# Side-chain substitutions in a minibinder against antibiotic biosynthesis monooxygenase

A proline, set in a loop between a helix and a strand, marked the binding site on the target, antibiotic biosynthesis monooxygenase. Lysines, arginines and several nonpolar side chains surrounded it. Every structure and binding effect described here was predicted by computation, not measured.

Target sequence: MYIVGISIYVKEEFREAFIKETLENAKNTRQEPLNLRFDVPQSRDDPNKFFLYEVYKNESGMAAHKETAHYKKWRENVAPMMAKPREGIKYTNLFPETEEAFEAK

Starting binder sequence: SLAVLDKAADKLKKAFGGDREGLVAFIKRLIRIVIRILRRIKRLIRKSSGATKKRLRKLKARFDMILQALYEYLWDTGEDNSFENEYDWSDDDQ

The two are predicted to dock like this:
């Protein structure tokens, strides 16, 4: 499995627009054959801070995601809304161990 | 637009011909250069007013987008892009 955690910080004036764009992208991404999870938590202490938790079957799943029209639209539209560049970290899964456990979308 | 930057990045990747280490080093150098430019623009904004300040803010926004793209391209090479950078992202000119 291919796991990424994306930290995002938005400008206050764009918070609601960012949420709208990101929820649309999330819904479309969960329909991708190789996406297993796409969660969009918002920080409780800073409403302009978000964490995207993304799980793909493999690295090809992430590559395919980046080629989609909905990803390209999201990326272009939210770029001016960012207070700083998104920060990504790649992870390996220790738990759960199986793809089936992630498929509870 | 990010599409224009992506086309330039594709040409750059092709020019390195699979030399990942060389490409990584070059992207990191570009990041440092853009940060230097952004620091200068922020100083000019603080010293400006009226229409000049508005134009400089537009210029800053363009370089901010370039910097965002460069961090993404670095991440695409296999590097994590969560490391601390030298740039103060606070927008103290607003």
């Amino acid at each position: 499995m291919y796991i990424v955690g994306i930290s995002i910080y938005v400008k206050e004036e764009f918070r609601e627009a960012f949420i709208k764009e990101t929820l649309e992208n999330a819904k479309n991404t969960r329909q991708e054959p190789l996406n297993l999870r796409f969660d969009v938590p918002q920080s409780r202490d800073d409403p302009n801070k978000f964490f995207l938790y993304e799980v793909y079957k493999n690295e090809s799943g992430m590559a395919a995601h980046k080629e989609t029209a909905h990803y390209k639209k999201w990326r272009e539209n939210v770029a001016p809304m960012m207070a700083k560049p998104r920060e990504g970290i790649k992870y390996t899964n220790l738990f759960p161990e199986t793809e089936e456990a992630f498929e509870a979308k | 637009s990010l599409a224009v930057l992506d086309k330039a990045a594709d040409k750059l990747k092709k020019a390195f011909g699979g030399d990942r280490e060389g490409l990584v080093a070059f992207i990191k150098r570009l990041i440092r250069i853009v940060i230097r430019i952004l620091r200068r623009i922020k100083r000019l904004i603080r010293k400006s007013s009226g229409a000049t300040k508005k134009r400089l803010r537009k210029l800053k926004a363009r370089f901010d987008m370039i910097l965002q793209a460069l961090y993404e391209y670095l991440w695409d090479t296999g590097e994590d892009n969560s490391f601390e950078n030298e740039y103060d992202w606070s927008d103290d000119d607003q």

The 94-residue binder met the target through its first and third helices and the loop following the third. Each candidate carried one binder substitution and was compared with the baseline, the best design up to that point.

## 1. Trp75→Phe

The Trp75→Phe candidate was predicted to bind more weakly and was set aside. In the binder's third helix, tryptophan had rested against target Val4, Met62, Gly88 and Lys90, with a backbone hydrogen bond to Lys90. The smaller ring traded Val4 and Lys90 for target Ile6 and Arg86, while binder Gln68 lost its hydrogen bond to target Ala79. Contacts gained elsewhere apparently did not compensate.

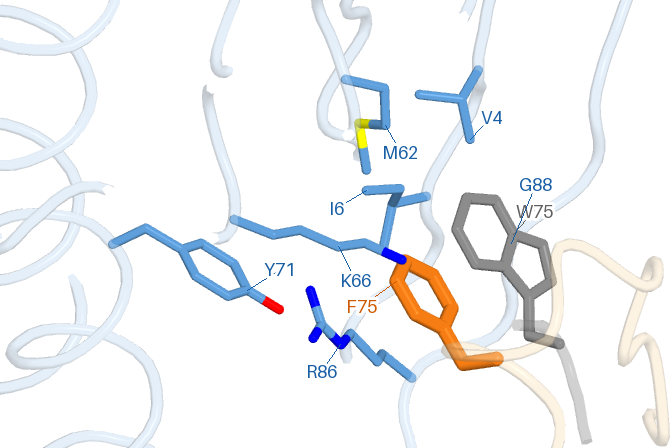
Trp75→Phe, with the old side chain gray, the new one orange, and target residues including Val4, Ile6, Met62 and Gly88 blue. These views use one predicted model apiece and draw its polar contacts as dashes; the text counts only contacts that most of the models share.

## 2. Gln68→Phe

Gln68→Phe left predicted binding about the same, so the baseline stood. This third-helix glutamine had touched target Ala79, Met82 and Pro85 and hydrogen-bonded to the Ala79 backbone. Phenylalanine gave up the bond but kept those neighbours and added target Lys84, suggesting that extra packing offset the loss.

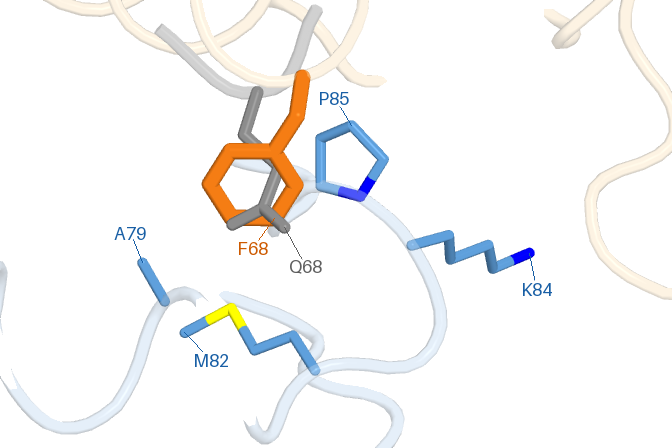
Gln68→Phe beside target Ala79, Met82, Lys84 and Pro85.

## 3. Asp76→Asn

Predicted binding was essentially unchanged by Asp76→Asn, which was not retained. The salt bridge from this third-helix position to target Lys66 became a hydrogen bond. A neutral polar partner therefore seemed sufficient for that lysine.

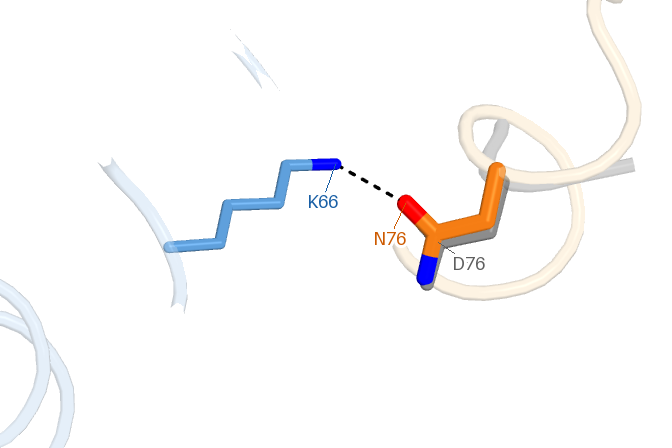
Asp76→Asn with target Lys66.

## 4. Glu72→Tyr

With Glu72→Tyr, the candidate was predicted to bind about as tightly as the baseline and did not replace it. The third-helix glutamate had formed salt bridges with target Arg75 and Arg86. Tyrosine instead lay against target Lys66 and Arg75. This packing, with new contacts from binder Met65 and Asp80, may have balanced the lost charge pairs.

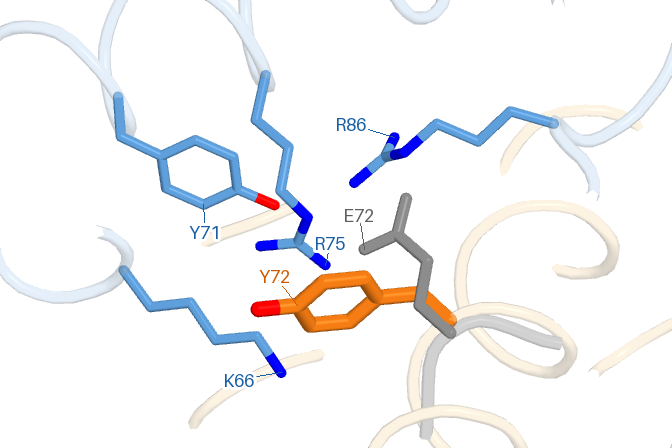
Glu72→Tyr among target Lys66, Tyr71, Arg75 and Arg86.

## 5. Trp75→Lys

Trp75→Lys produced a candidate predicted to bind far more weakly, and it was dropped. The complex could not be modelled reliably, so its contacts remained uncertain. A positive charge plausibly suited neither the nonpolar target Val4 and Met62 nor the like-charged target Lys90, all of which tryptophan had touched.

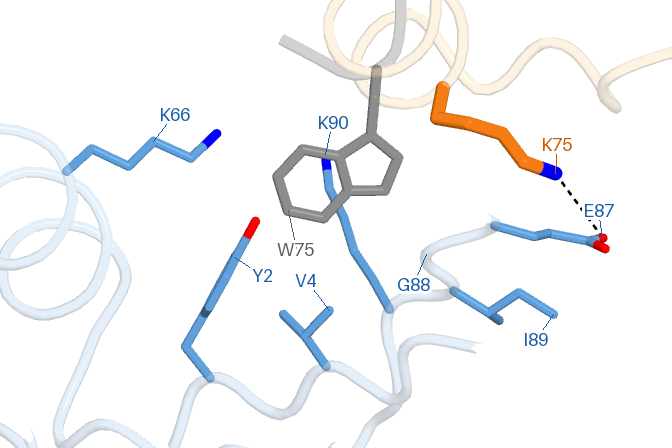
Trp75→Lys with target residues including Val4, Lys66, Gly88 and Lys90.

## 6. Asp76→Leu

The binder was predicted to bind more weakly with Asp76→Leu, so aspartate stayed. Leucine still touched target Lys66 but could not form the salt bridge. Since asparagine had been tolerated, the penalty probably came from leaving the lysine's charged tip without a polar partner.

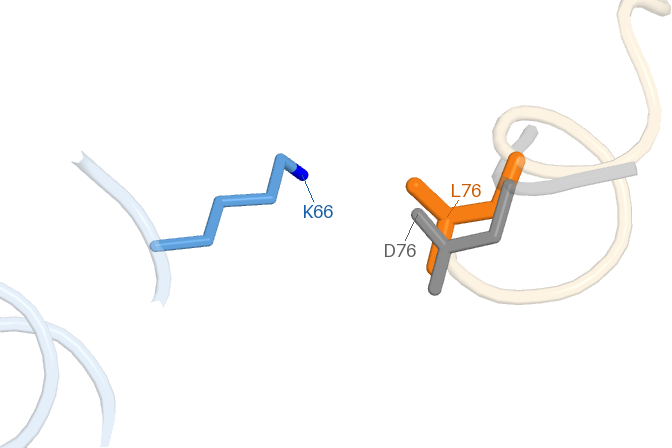
Asp76→Leu next to target Lys66.

## 7. Ser90→Arg

The Ser90→Arg candidate was predicted to bind more tightly and became the baseline. Neither residue at this loop position made a persistent target contact in this comparison. Elsewhere, binder Met65, Leu67 and Tyr71 gained contacts with target Ala79, Pro85 and Glu87, respectively, while binder Leu2 lost a hydrogen bond and binder Trp89 left Pro85. Any effect appeared indirect, and the contacts did not clearly explain it.

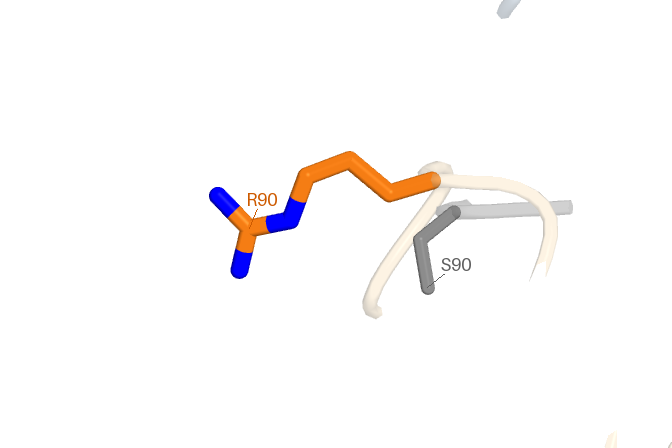
Ser90→Arg, with no target residue near enough to be drawn.

## 8. Glu79→Ala

Glu79→Ala made little difference to predicted binding and was not kept. This loop residue hydrogen-bonded to target Lys90 through its backbone, which alanine also did, so the side chain seemed dispensable. Target Arg75 meanwhile lost contacts with the binder's first helix and gained others with the third.

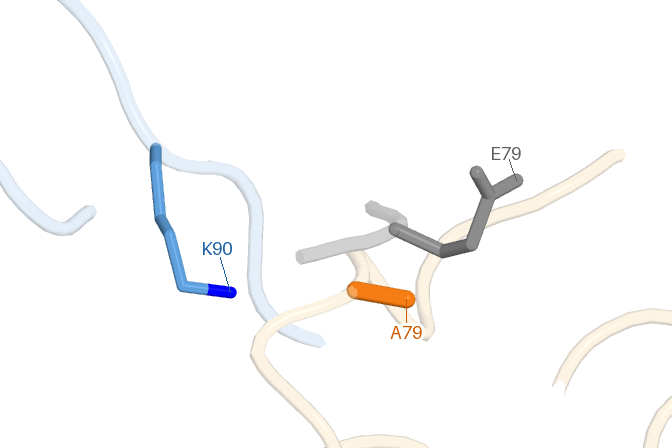
Glu79→Ala near target Lys90.

## 9. Gln68→Arg

Carrying Gln68→Arg, the design was predicted to bind more weakly and was discarded. Arginine hydrogen-bonded to the backbones of target Met82 and Ala83 but lost glutamine's hold on target Ala79 and its packing against Met82. It also brought a positive charge near target Lys11. Repulsion and reduced packing probably outweighed the new bonds.

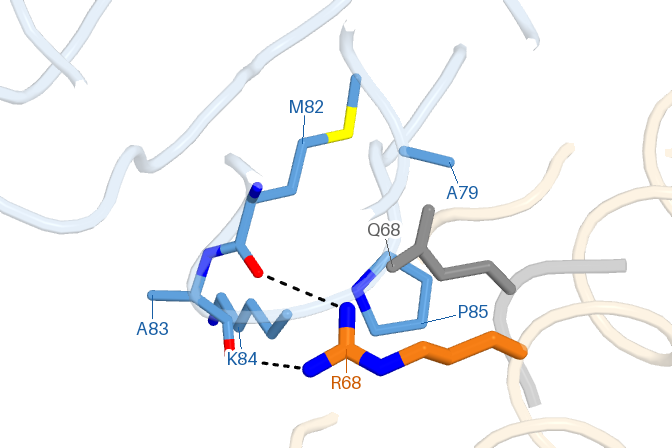
Gln68→Arg alongside target Ala79, Met82, Ala83, Lys84 and Pro85.

## 10. Asp80→Glu

The Asp80→Glu candidate was predicted to bind much more weakly, leaving the baseline in place. This loop aspartate had touched target Ile89 and engaged target Lys90 through both a salt bridge and a hydrogen bond to its backbone. Glutamate kept the bridge and reached target Tyr2 and Lys66, but lost Ile89 and the backbone bond. Binder Gln68 also parted from target Ala79, suggesting that one extra methylene disturbed the wider fit.

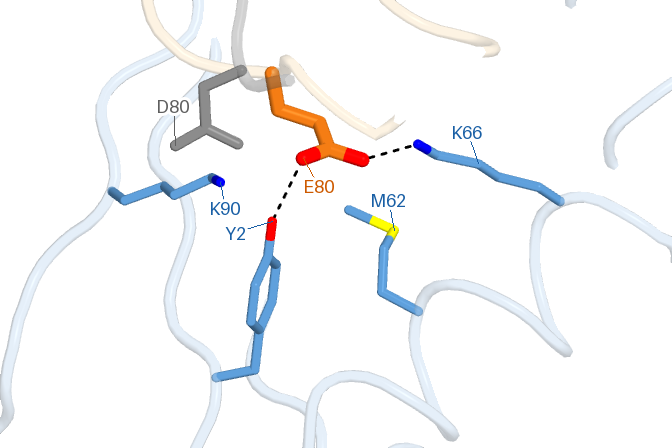
Asp80→Glu, with the old binder overlaid on the new pose, near target Tyr2, Met62, Lys66 and Lys90.

## 11. Leu2→Phe

Leu2→Phe gave a design predicted to bind more tightly, and the substitution joined Ser90→Arg in the baseline. In the first helix, leucine had leaned on target Arg75 and Glu76. Phenylalanine kept both, reached target Ala79 and made a backbone hydrogen bond to Glu76. Its broader ring probably covered this face of the target helix more fully.

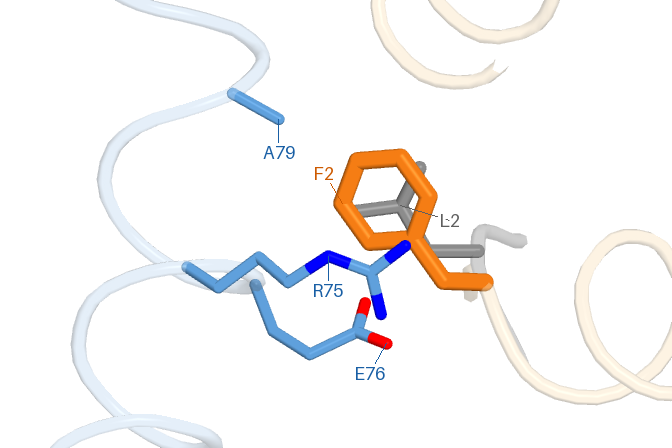
Leu2→Phe against target Arg75, Glu76 and Ala79.

## 12. Trp75→Gln

No appreciable change in predicted binding followed Trp75→Gln, and tryptophan was retained. In this baseline it had touched target Val4, Ile6, Gly88, Ile89 and Lys90, of which glutamine kept only Gly88. Binder Glu72 gained packing against target Arg86, but the contacts did not explain why so much loss was tolerated.

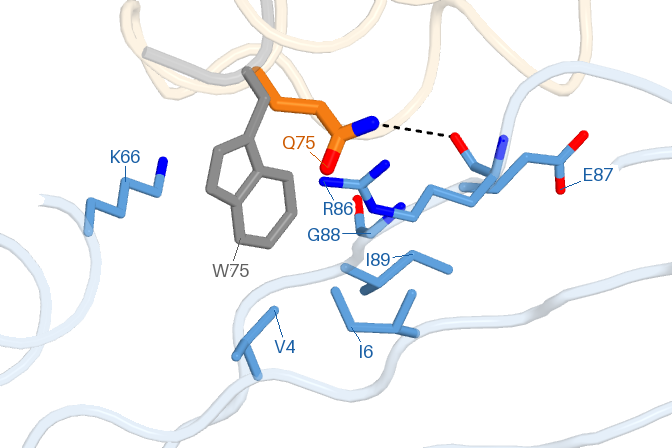
Trp75→Gln with target residues including Val4, Ile6, Gly88 and Ile89.

## 13. Phe2→Tyr

After Phe2→Tyr, the binder was predicted to bind more weakly, so phenylalanine remained. Tyrosine preserved the contacts with target Arg75 and Glu76 but lost target Ala79, and binder Glu72 no longer packed against Arg75. The added hydroxyl may have kept the ring from settling beside the nonpolar alanine.

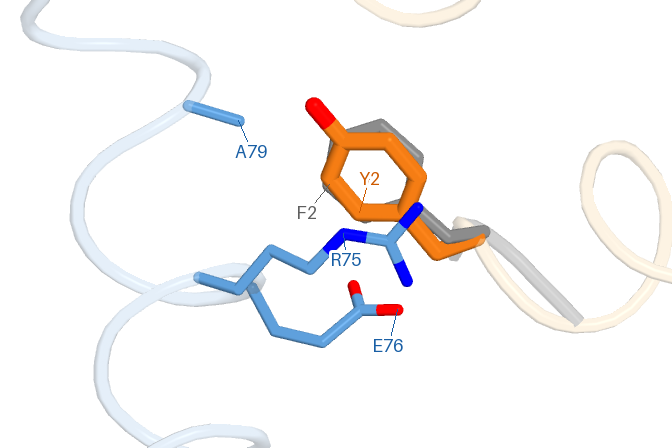
Phe2→Tyr beside target Arg75, Glu76 and Ala79.

## 14. Trp89→Met

The candidate with Trp89→Met was predicted to bind more tightly and took over as the baseline. The loop tryptophan had touched target Tyr9, Ala83 and Lys84. Methionine lay along target Met82 through Pro85, with a backbone-to-backbone hydrogen bond to Ala83. Binder Asn85 also gained hydrogen bonds to target Lys84 and Pro85. Although some contacts elsewhere disappeared, the flexible side chain apparently let the two loops fit more closely.

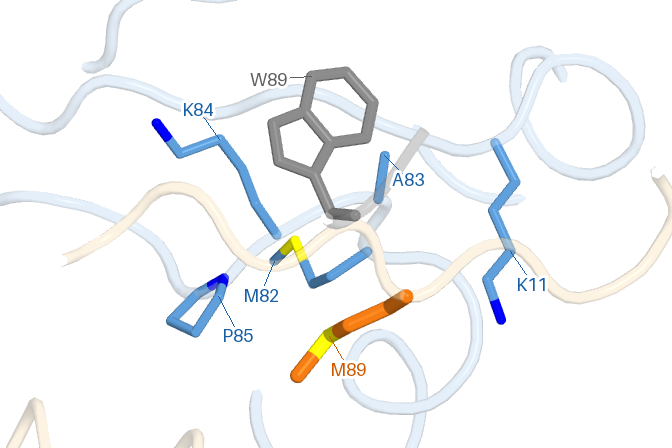
Trp89→Met, with the old binder superimposed on the new pose, beside target Lys11 and Met82 through Pro85.

## 15. Gln68→Pro

Gln68→Pro yielded a candidate predicted to bind more weakly and was not carried forward. Proline only grazed target Pro85, losing glutamine's hydrogen bond and its packing against target Ala79 and Met82. Lacking a backbone amide hydrogen, it may also have strained the binder's third helix.

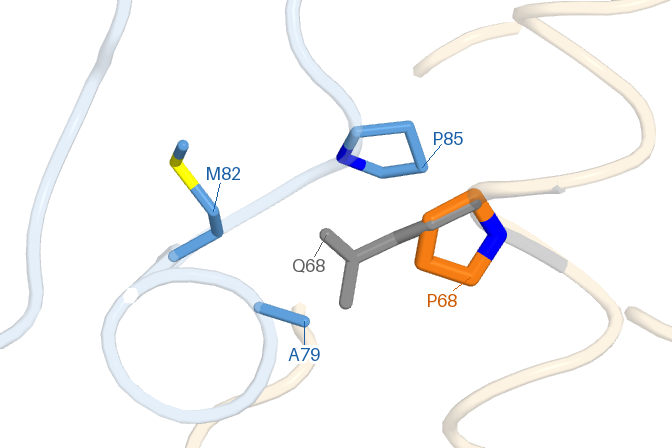
Gln68→Pro with target Ala79, Met82 and Pro85.

## 16. Met89→Arg

With Met89→Arg, the design was predicted to bind more weakly, and methionine was kept. Arginine preserved the backbone bond to target Ala83 but stopped packing against target Met82 and Pro85 and placed its charge beside target Lys11. Binder Asn85 lost its bonds to the target loop as well. As at binder position 68, repulsion was a plausible contributor.

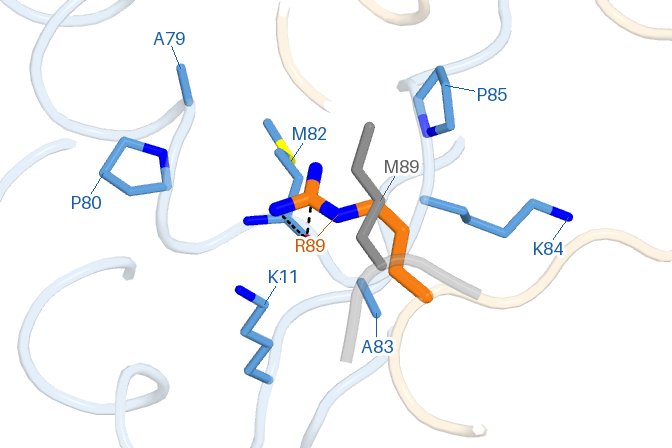
Met89→Arg near target residues including Lys11, Met82, Ala83 and Pro85.

## 17. Trp75→Tyr

The Trp75→Tyr candidate roughly matched the baseline in predicted binding and was not adopted. Tyrosine kept target Gly88 and Lys90 as neighbours and exchanged target Val4 for Ile89. A backbone hydrogen bond to Lys90 replaced tryptophan's bond to the Gly88 backbone, an apparently even trade.

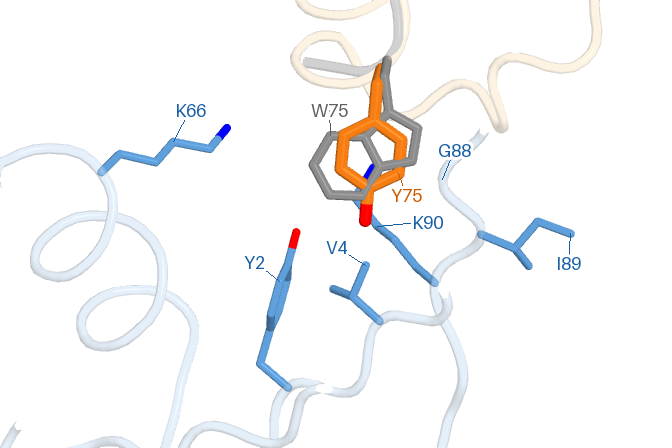
Trp75→Tyr among target residues including Val4, Gly88, Ile89 and Lys90.

## 18. Asn85→Glu

Predicted binding held about level with Asn85→Glu, so the baseline was unchanged. The loop asparagine had hydrogen-bonded to target Lys84, Pro85 and Glu87, whereas glutamate made no lasting contact. A new salt bridge from binder Glu86 to target Lys84, and packing of binder Tyr71 against target Glu87, may have compensated.

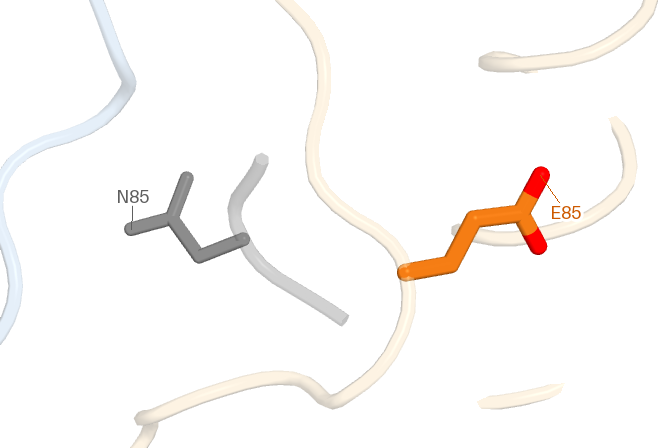
Asn85→Glu, with the old binder overlaid on the new pose and no target residue close enough to be drawn.

## The final design

The best design was candidate 14, which carried Leu2→Phe + Trp89→Met + Ser90→Arg. It was predicted to bind far more tightly than the starting binder, and its interface was modelled with confidence. In this complex, binder Arg90 hydrogen-bonded to target Tyr9 and touched target Lys11 and Ala83.

Final binder sequence: SFAVLDKAADKLKKAFGGDREGLVAFIKRLIRIVIRILRRIKRLIRKSSGATKKRLRKLKARFDMILQALYEYLWDTGEDNSFENEYDMRDDDQ

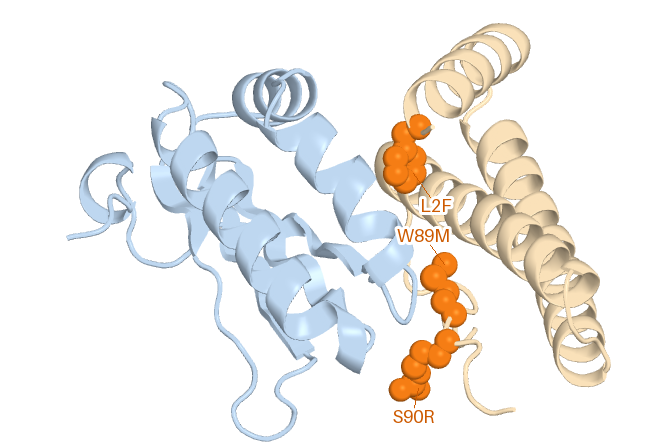
The final complex, with the target pale blue, the binder pale orange, and the substituted binder side chains Phe2, Met89 and Arg90 as orange spheres.

## What the target wanted from a binder

The predictions favored nonpolar coverage of two patches: phenylalanine at binder position 2 against target Arg75, Glu76 and Ala79, and methionine at binder position 89 along the target's Pro85 loop. Glutamine or phenylalanine at binder position 68 spanned both patches. Arginine was preferred to serine at binder position 90, for less certain reasons.

The target's basic residues were met by binder Asp6, Glu72 and Asp76, although tyrosine served at 72 and asparagine at 76. Along the target strand, binder position 80 strongly favored aspartate over glutamate. Binder position 75 accepted tryptophan, tyrosine or glutamine, suggesting a preference for neutral side chains capable of hydrogen bonding, though these were compared on different baselines.

In the binder, the predictions also disfavored lysine or phenylalanine at 75, leucine at 76, tyrosine in place of phenylalanine at 2, proline at 68, and arginine at 68 or 89, where its charge approached target Lys11.